# A nanobody against a cyclophilin-like protein from Thermotogota

The target, a cyclophilin-like domain-containing protein: MEKQGYKVKITIGGRMLIAYLEDNATSRTFKKMLPLTLPMLNLYGRELAYRFPDPLPTECLRSDEYSVGDIVYWPPRHSFVILYKQTGEKFTRQHVGHVIEGDLAFLEEAGNVVNVKFELLDP

The starting nanobody: EVQLVESGGGLVQAGGSLRLFCAASGFTLSDYITAWLRQAPGKRREWVALIAPDGNTNYADSVKDRFTISRDNAKNTVSLQMNSLKPEDTAIYFCARLDGYLDWLWGQGTQVTVSS

Predicted structure:
Amino acid sequence: MEKQGYKVKITIGGRMLIAYLEDNATSRTFKKMLPLTLPMLNLYGRELAYRFPDPLPTECLRSDEYSVGDIVYWPPRHSFVILYKQTGEKFTRQHVGHVIEGDLAFLEEAGNVVNVKFELLDP
Amino acid sequence: EVQLVESGGGLVQAGGSLRLFCAASGFTLSDYITAWLRQAPGKRREWVALIAPDGNTNYADSVKDRFTISRDNAKNTVSLQMNSLKPEDTAIYFCARLDGYLDWLWGQGTQVTVSS
């Protein structure tokens, strides 16, 4: 059996979300960092982004239209991104996962920096 | 022209305290997110603390309640007060600025070594 993805609990200001992260080089590196709290920038009315000081590995880049709830990695600025609103932007990115439970719409009214806690769910 | 310069690193005994300073030139610190990060031997750089333009602060779980970030707007400096230091806090500490789409602006770093 090949490697499989994993779930993370995402906690933002007392709200809880569940995401599924697929198995790839980026998500495996991220998994080793958990539990992790990141100060994510709230940008462009569409995304939370944390810019890692050092790059994460990537495996397969895509440039198609993203879906709301996607978790992606944007290599040029080492950005780990949660997309919470569709604005029509397309960019070359590594898909990491997707939010499968919880509502993201509240992030439209959140502040400029959002404290986001990631915890591995399930062994 | 634009730079960050860290100071205040050194050797300290476990349980001790140390205060790091970061001086900015060529820009106003309070217009940006300013952060402290650290890199221990063989590890990735990790976020430690940040202060936003509005004064809000955030801390990594590993340093919460032991470290305090503050900004002095008149001196255009940010500091990191580090209390109850542990050997695991041994690292090069970097001051950094972040704004929007730009990469981190880094200082050269200051070494902190905590001996047991």
């Amino acid at each position: 059996m090949e490697k499989q993805g994993y779930k993370v609990k995402i906690t933002i200001g007392g709200r809880m979300l569940i995401a599924y992260l697929e198995d790839n080089a980026t998500s495996r590196t991220f998994k080793k960092m958990l539990p992790l709290t990141l100060p994510m920038l709230n940008l462009y009315g569409r995304e939370l982004a944390y810019r890692f000081p050092d790059p994460l590995p990537t495996e397969c880049l895509r440039s198609d239209e993203y879906s709301v709830g996607d978790i992606v990695y944007w290599p040029p600025r080492h950005s780990f991104v949660i997309l919470y609103k569709q604005t029509g932007e397309k960019f070359t990115r590594q898909h990491v996962g997707h939010v499968i439970e919880g509502d993201l719409a509240f992030l439209e009214e959140a502040g400029n920096v959002v404290n986001v806690k990631f915890e591995l769910l399930d062994p | 022209e634009v730079q960050l310069v860290e100071s205040g690193g050194g050797l300290v005994q476990a349980g001790g305290s140390l205060r790091l300073f970061c001086a900015a030139s060529g820009f106003t610190l309070s217009d940006y997110i300013t952060a402290w990060l650290r890199q221990a031997p063989g590890k990735r750089r990790e976020w430690v603390a940040l202060i936003a333009p509005d004064g809000n602060t955030n801390y990594a779980d590993s340093v919460k309640d032991r470290f305090t970030i503050s900004r002095d707007n008149a001196k255009n400096t940010v500091s990191l007060q580090m209390n109850s230091l542990k050997p695991e806090d041994t690292a090069i500490y970097f001051c950094a600025r972040l704004d929007g789409y730009l990469d981190w602006l880094w200082g050269q770093g200051t070494q902190v070594t905590v001996s047991s």

The site spans the target's strands at Thr37 to Leu43, Ala49 to Arg51 and Val113 to Lys117, with loop residues including Tyr44, Pro53, Asp54 and Arg77. Numbering is sequential along each chain, not by an antibody scheme.

Every structure and binding effect here is computed, not measured. Each mutant is compared with the parent, the best design so far. The starting nanobody has no reliably modelled position on the target.

## 1. Trp104 to Glu

If we introduce Trp104 to Glu in CDR3, we see looser predicted binding. An aromatic ring gives way to a charge, but neither design docks convincingly, so contacts cannot explain the loss.

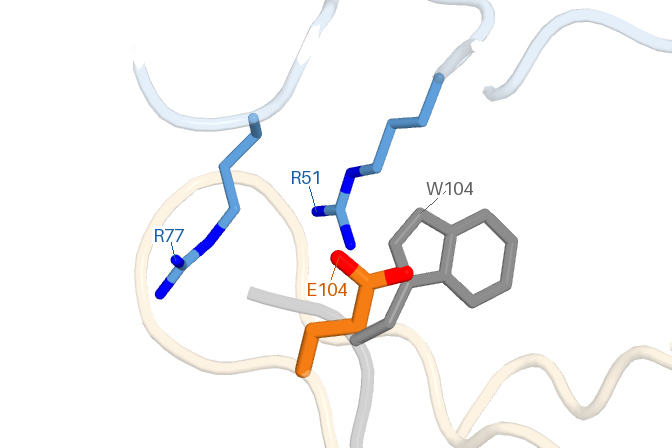
Trp104 to Glu near target Arg51 and Arg77, with the old binder laid onto the new pose (old side chain gray, new orange, target blue). These views use one predicted model apiece and draw its polar contacts as dashes; the text counts only contacts that most of the models share.

## 2. Leu50 to Gln

So, the Leu50 to Gln mutant versus the parent: it is predicted to bind more weakly. Docking remains uncertain, though this CDR2 position may prefer a nonpolar side chain.

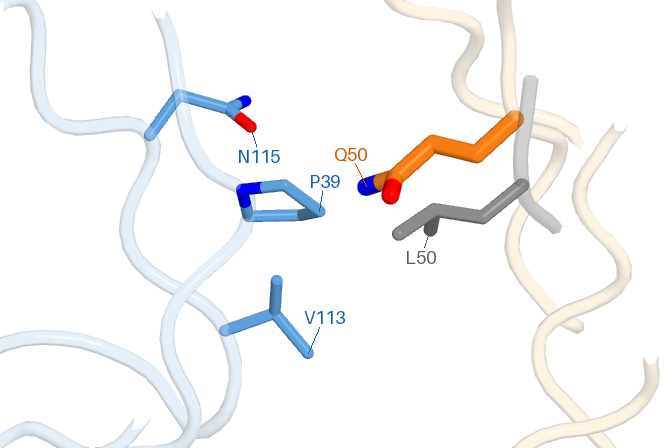
Leu50 to Gln, with target Pro39, Val113 and Asn115.

## 3. Asn58 to Leu

The verdict on Asn58 to Leu, in CDR2, is improved predicted binding. A credible pose appears, with Leu58 against the target's Pro39 and Asn115. Leucine probably suits the nonpolar proline ring better than an amide does. This mutant becomes the parent.

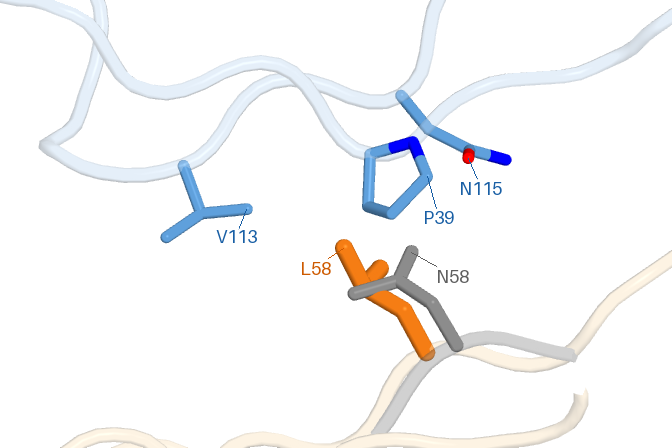
Asn58 to Leu, with target Pro39, Val113 and Asn115.

## 4. Gly100 to Glu

With Gly100 to Glu in CDR3, we see steady predicted binding. The glycine's backbone hydrogen bond to target Arg51 disappears and glutamate finds no lasting partner, so that bond seems dispensable. We keep the parent.

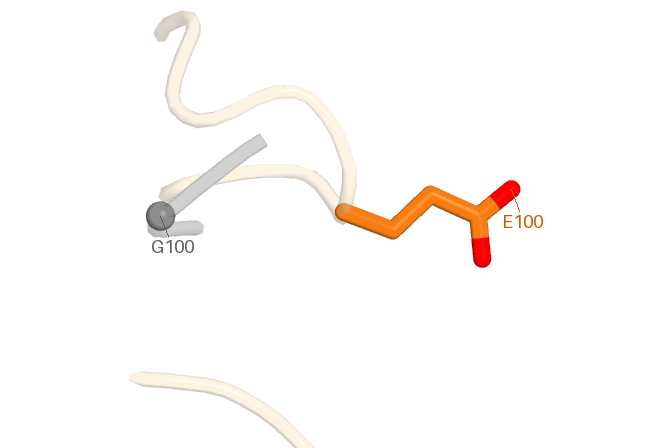
Gly100 to Glu, with the old binder laid onto the new pose and no target residue close enough to draw.

## 5. Leu50 to Phe and Gly100 to Gln

Against the parent, the mutant with Leu50 to Phe and Gly100 to Gln is predicted to bind more weakly. Leu50 touches target Pro39 and Val113, whereas Phe50 keeps only Pro39. Gln100 loses the bond to target Arg51 and grazes Leu43. CDR3 rearranges too: Asp103 gains a salt bridge to target Arg51, while Tyr101 leaves target Tyr44. We cannot separate the two changes.

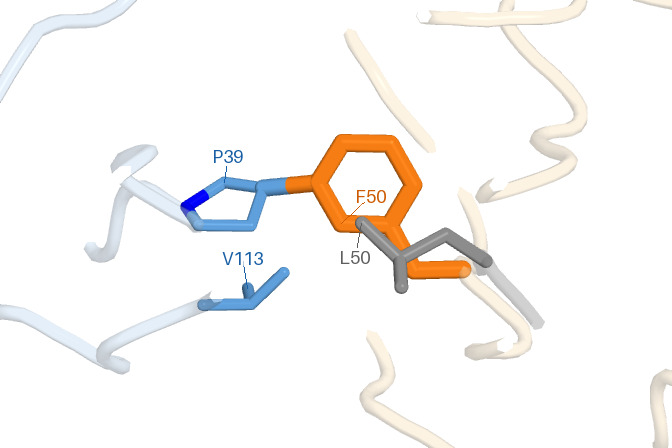
Leu50 to Phe, with target Pro39 and Val113.

## 6. Leu98 to Asp and Tyr101 to Phe

The verdict on Leu98 to Asp with Tyr101 to Phe is greatly reduced predicted binding, with no dependable pose. In the parent's CDR3, Leu98 has no stable contact, while Tyr101 rests against target Tyr44 and bonds through its backbone to Arg77. The new charge, the missing hydroxyl or both could be responsible.

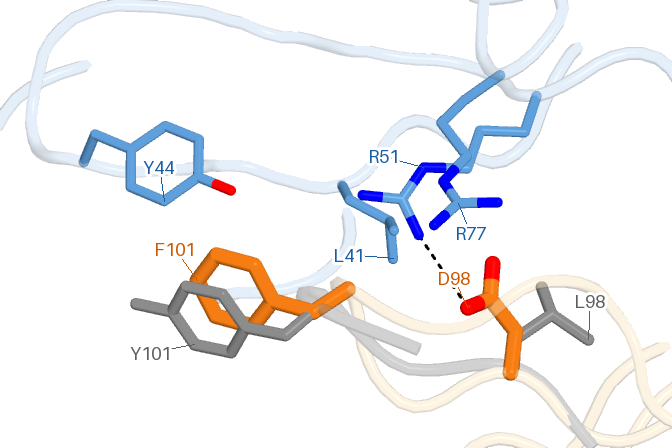
Leu98 to Asp and Tyr101 to Phe, with target Leu41, Tyr44, Arg51 and Arg77.

## 7. Gly100 to Leu

If we introduce Gly100 to Leu, predicted binding holds steady. Leucine keeps the backbone bond to target Arg51 and reaches Leu43, while the binder's Leu37 leaves target Pro53. Position 100 appears tolerant, and the parent stays.

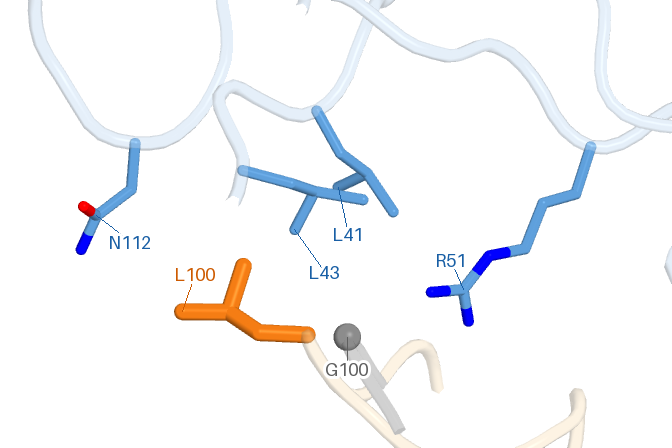
Gly100 to Leu, with target Leu41, Leu43, Arg51 and Asn112.

## 8. Ile33 to Phe and Leu98 to Tyr

So, Ile33 to Phe with Leu98 to Tyr versus the parent: the mutant is predicted to bind tighter. In CDR1, Ile33 touches target Val113, and Phe33 adds Leu41 and Asn112. Where Leu98 is idle, Tyr98 lies against the target's Leu41, Tyr50 and Arg51 and hydrogen bonds to the backbone of Pro39 and Arg51. Tyrosine offers both a packing surface and a polar tip, but this pair does not isolate its contribution. Both changes carry forward.

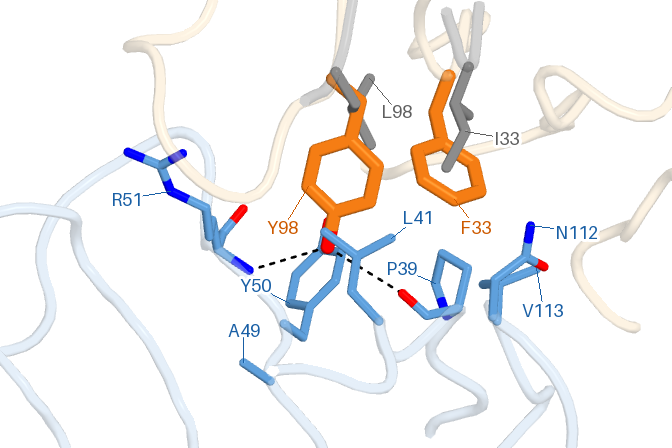
Ile33 to Phe and Leu98 to Tyr, with target Pro39, Leu41, Tyr50, Arg51 and Val113.

## 9. Tyr59 to Lys

The verdict on Tyr59 to Lys, in CDR2, is unchanged predicted binding. Either residue merely brushes target Asn115, suggesting the side chain matters little. We keep tyrosine.

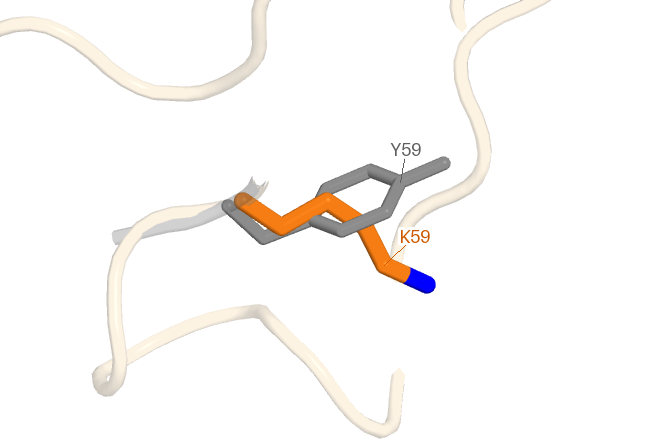
Tyr59 to Lys, with no target residue close enough to draw.

## 10. Tyr59 to Ser and Asp99 to Tyr

Introducing Tyr59 to Ser and Asp99 to Tyr gives much looser predicted binding. Ser59 loses the light touch on target Asn115, and Tyr99 only skims target Arg51, to which Asp99 makes a backbone bond. The binder's Tyr98 also loses its hold on target Pro39 and Tyr50. The bulky new neighbour may displace it, although neither change is tested alone.

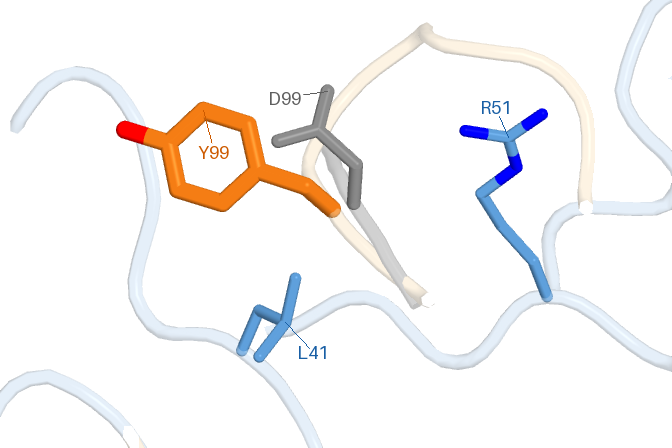
Asp99 to Tyr, with target Leu41 and Arg51.

## 11. Tyr101 to Asp

Set beside the parent, the Tyr101 to Asp mutant is predicted to bind about the same. A hydrogen bond to target Tyr44 replaces ring packing, perhaps an even trade. The backbone bond to target Arg77 survives, though Leu102 loses its own to target Arg51. The parent stays.

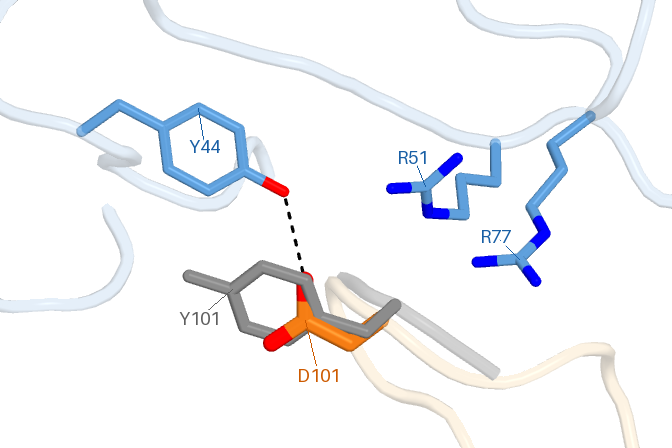
Tyr101 to Asp, with target Tyr44, Arg51 and Arg77.

## 12. Phe33 to Asn

The verdict on Phe33 to Asn is greatly improved predicted binding. Phenylalanine presses against target Leu41, Asn112 and Val113, while asparagine only grazes Leu41 and Val113. Elsewhere, the binder's Trp47, Leu58 and Asp61 gain contact with target Asn115, Val114 and Lys117, respectively, as some contacts with target Thr37, Pro39 and Pro53 go. Removing the ring may let the nanobody settle closer along the Val113 strand. This is the new parent.

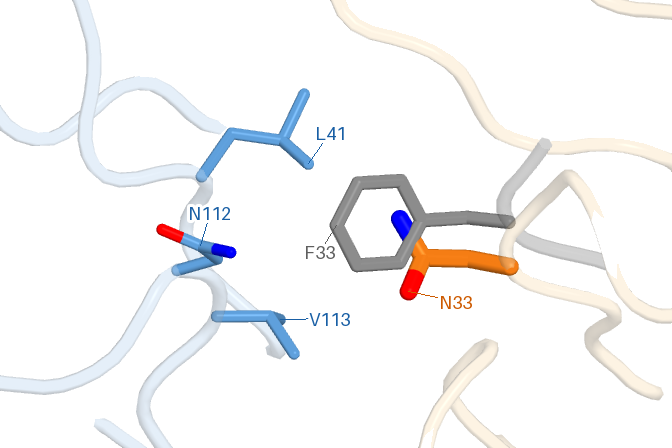
Phe33 to Asn, with target Leu41, Asn112 and Val113.

## 13. Tyr98 to Asp

If we introduce Tyr98 to Asp, we see far looser predicted binding and no trustworthy pose. The parent's tyrosine sits among target Pro39, Leu41, Tyr50 and Arg51, bonding to the Pro39 backbone. A short, charged side chain probably cannot fill this largely nonpolar space.

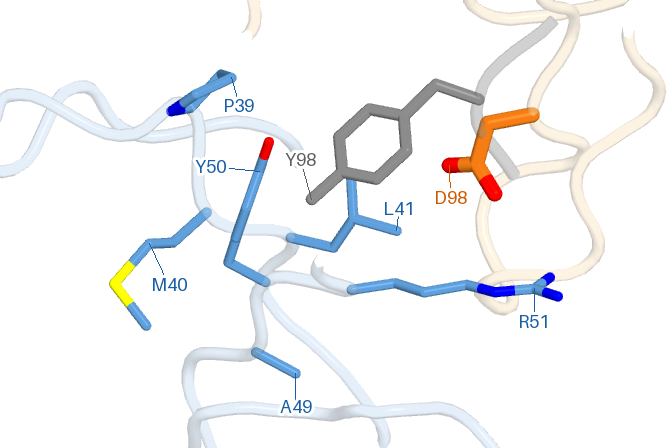
Tyr98 to Asp, with target Pro39, Leu41, Tyr50 and Arg51.

## 14. Tyr98 to Lys and Tyr101 to Asp

So, Tyr98 to Lys with Tyr101 to Asp versus the parent: predicted binding is far weaker. Docking becomes uncertain, and both tyrosines' contacts go with it. Because Asp101 alone is neutral in an earlier parent, suspicion falls on Lys98, which again swaps the ring for a charge.

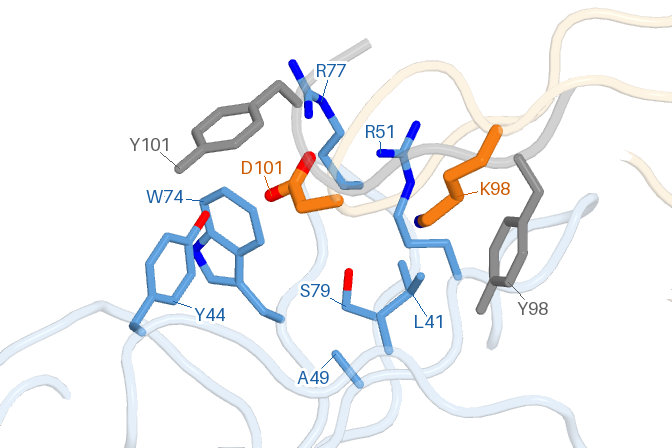
Tyr98 to Lys and Tyr101 to Asp, laid onto the earlier design's pose, with target Leu41, Tyr44, Arg51 and Arg77.

## 15. Leu50 to Tyr

The verdict on Leu50 to Tyr is sharply reduced predicted binding. Both residues touch target Pro39 and Val113, but now the binder's Leu58 shifts from target Val113 and Val114 to Pro39, and Trp47 leaves target Asn115. The larger ring plausibly wedges its neighbours off that strand.

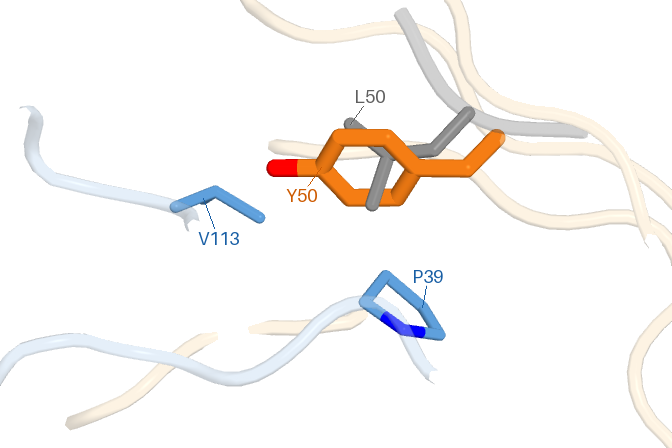
Leu50 to Tyr, with target Pro39 and Val113.

## 16. Tyr101 to Glu

With Tyr101 to Glu, we see looser predicted binding. Glutamate trades packing for a hydrogen bond to target Tyr44 and keeps the backbone bond to Arg77, just as aspartate does. The contacts do not explain why it fares worse.

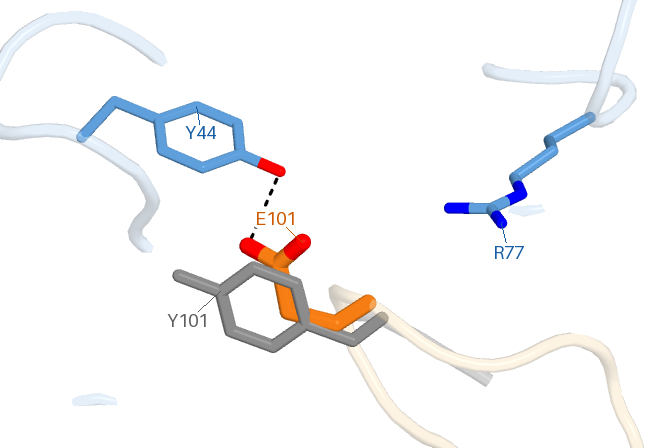
Tyr101 to Glu, with target Tyr44 and Arg77.

## 17. Tyr98 to Trp

Compared with the parent, the Tyr98 to Trp mutant is predicted to bind far more weakly. Tryptophan still meets target Pro39, Leu41 and Tyr50, but loses Arg51 and the bond to the Pro39 backbone. The binder's Trp47, Leu58 and Tyr59 also lose contacts with target Val114 or Asn115. Aromaticity alone seems insufficient without tyrosine's size and hydroxyl.

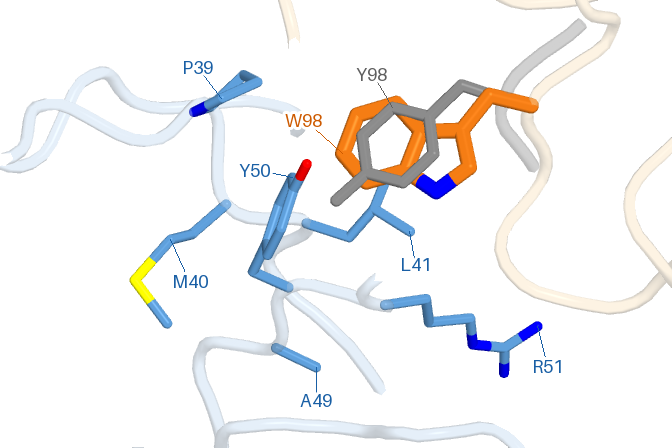
Tyr98 to Trp, with target Pro39, Leu41, Tyr50 and Arg51.

## What this target wants

The best design is mutant 12, which differs from the start by Ile33 to Asn, Asn58 to Leu and Leu98 to Tyr. It has a confidently modelled interface and much stronger predicted binding.

Its sequence: EVQLVESGGGLVQAGGSLRLFCAASGFTLSDYNTAWLRQAPGKRREWVALIAPDGNTLYADSVKDRFTISRDNAKNTVSLQMNSLKPEDTAIYFCARYDGYLDWLWGQGTQVTVSS

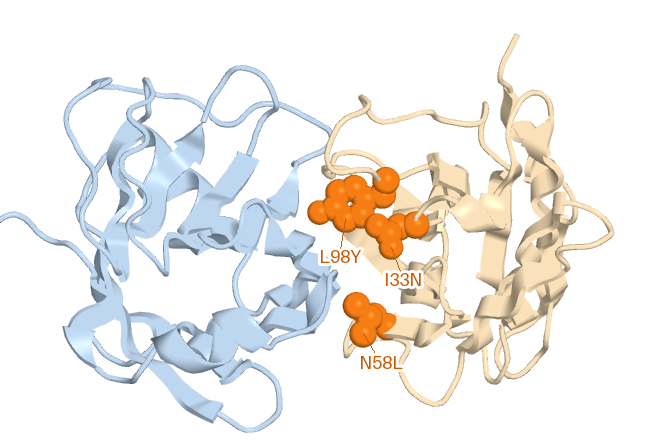
The final complex, with the target pale blue, the binder pale orange and side chains that differ from the start as orange spheres.

The predictions favor tyrosine at binder position 98, filling the space among target Pro39, Leu41, Tyr50 and Arg51 while bonding to the backbone. They favor leucines at 50 and 58, covering target Pro39 and the Val113 strand, and a small asparagine over phenylalanine at 33. Position 101 accepts tyrosine or aspartate beside target Tyr44, while 59 and 100 tolerate the single changes tried.

Unchanged binder residues complete the modelled interface. Trp47 covers target Thr37 to Pro39 and Asn115, Trp104 and Trp106 meet target Pro53, and Arg44 bonds to the backbone of target Asp54 and Pro55. The binder's Arg45, Asp61 and Asp103 form salt bridges with target Asp54, Lys117 and Arg77, respectively.

The predictions argue against charge or tryptophan at binder position 98, aromatic bulk or glutamine at 50, and glutamate at 101 or 104. Above all, they favor side chains that fit without dislodging their neighbours.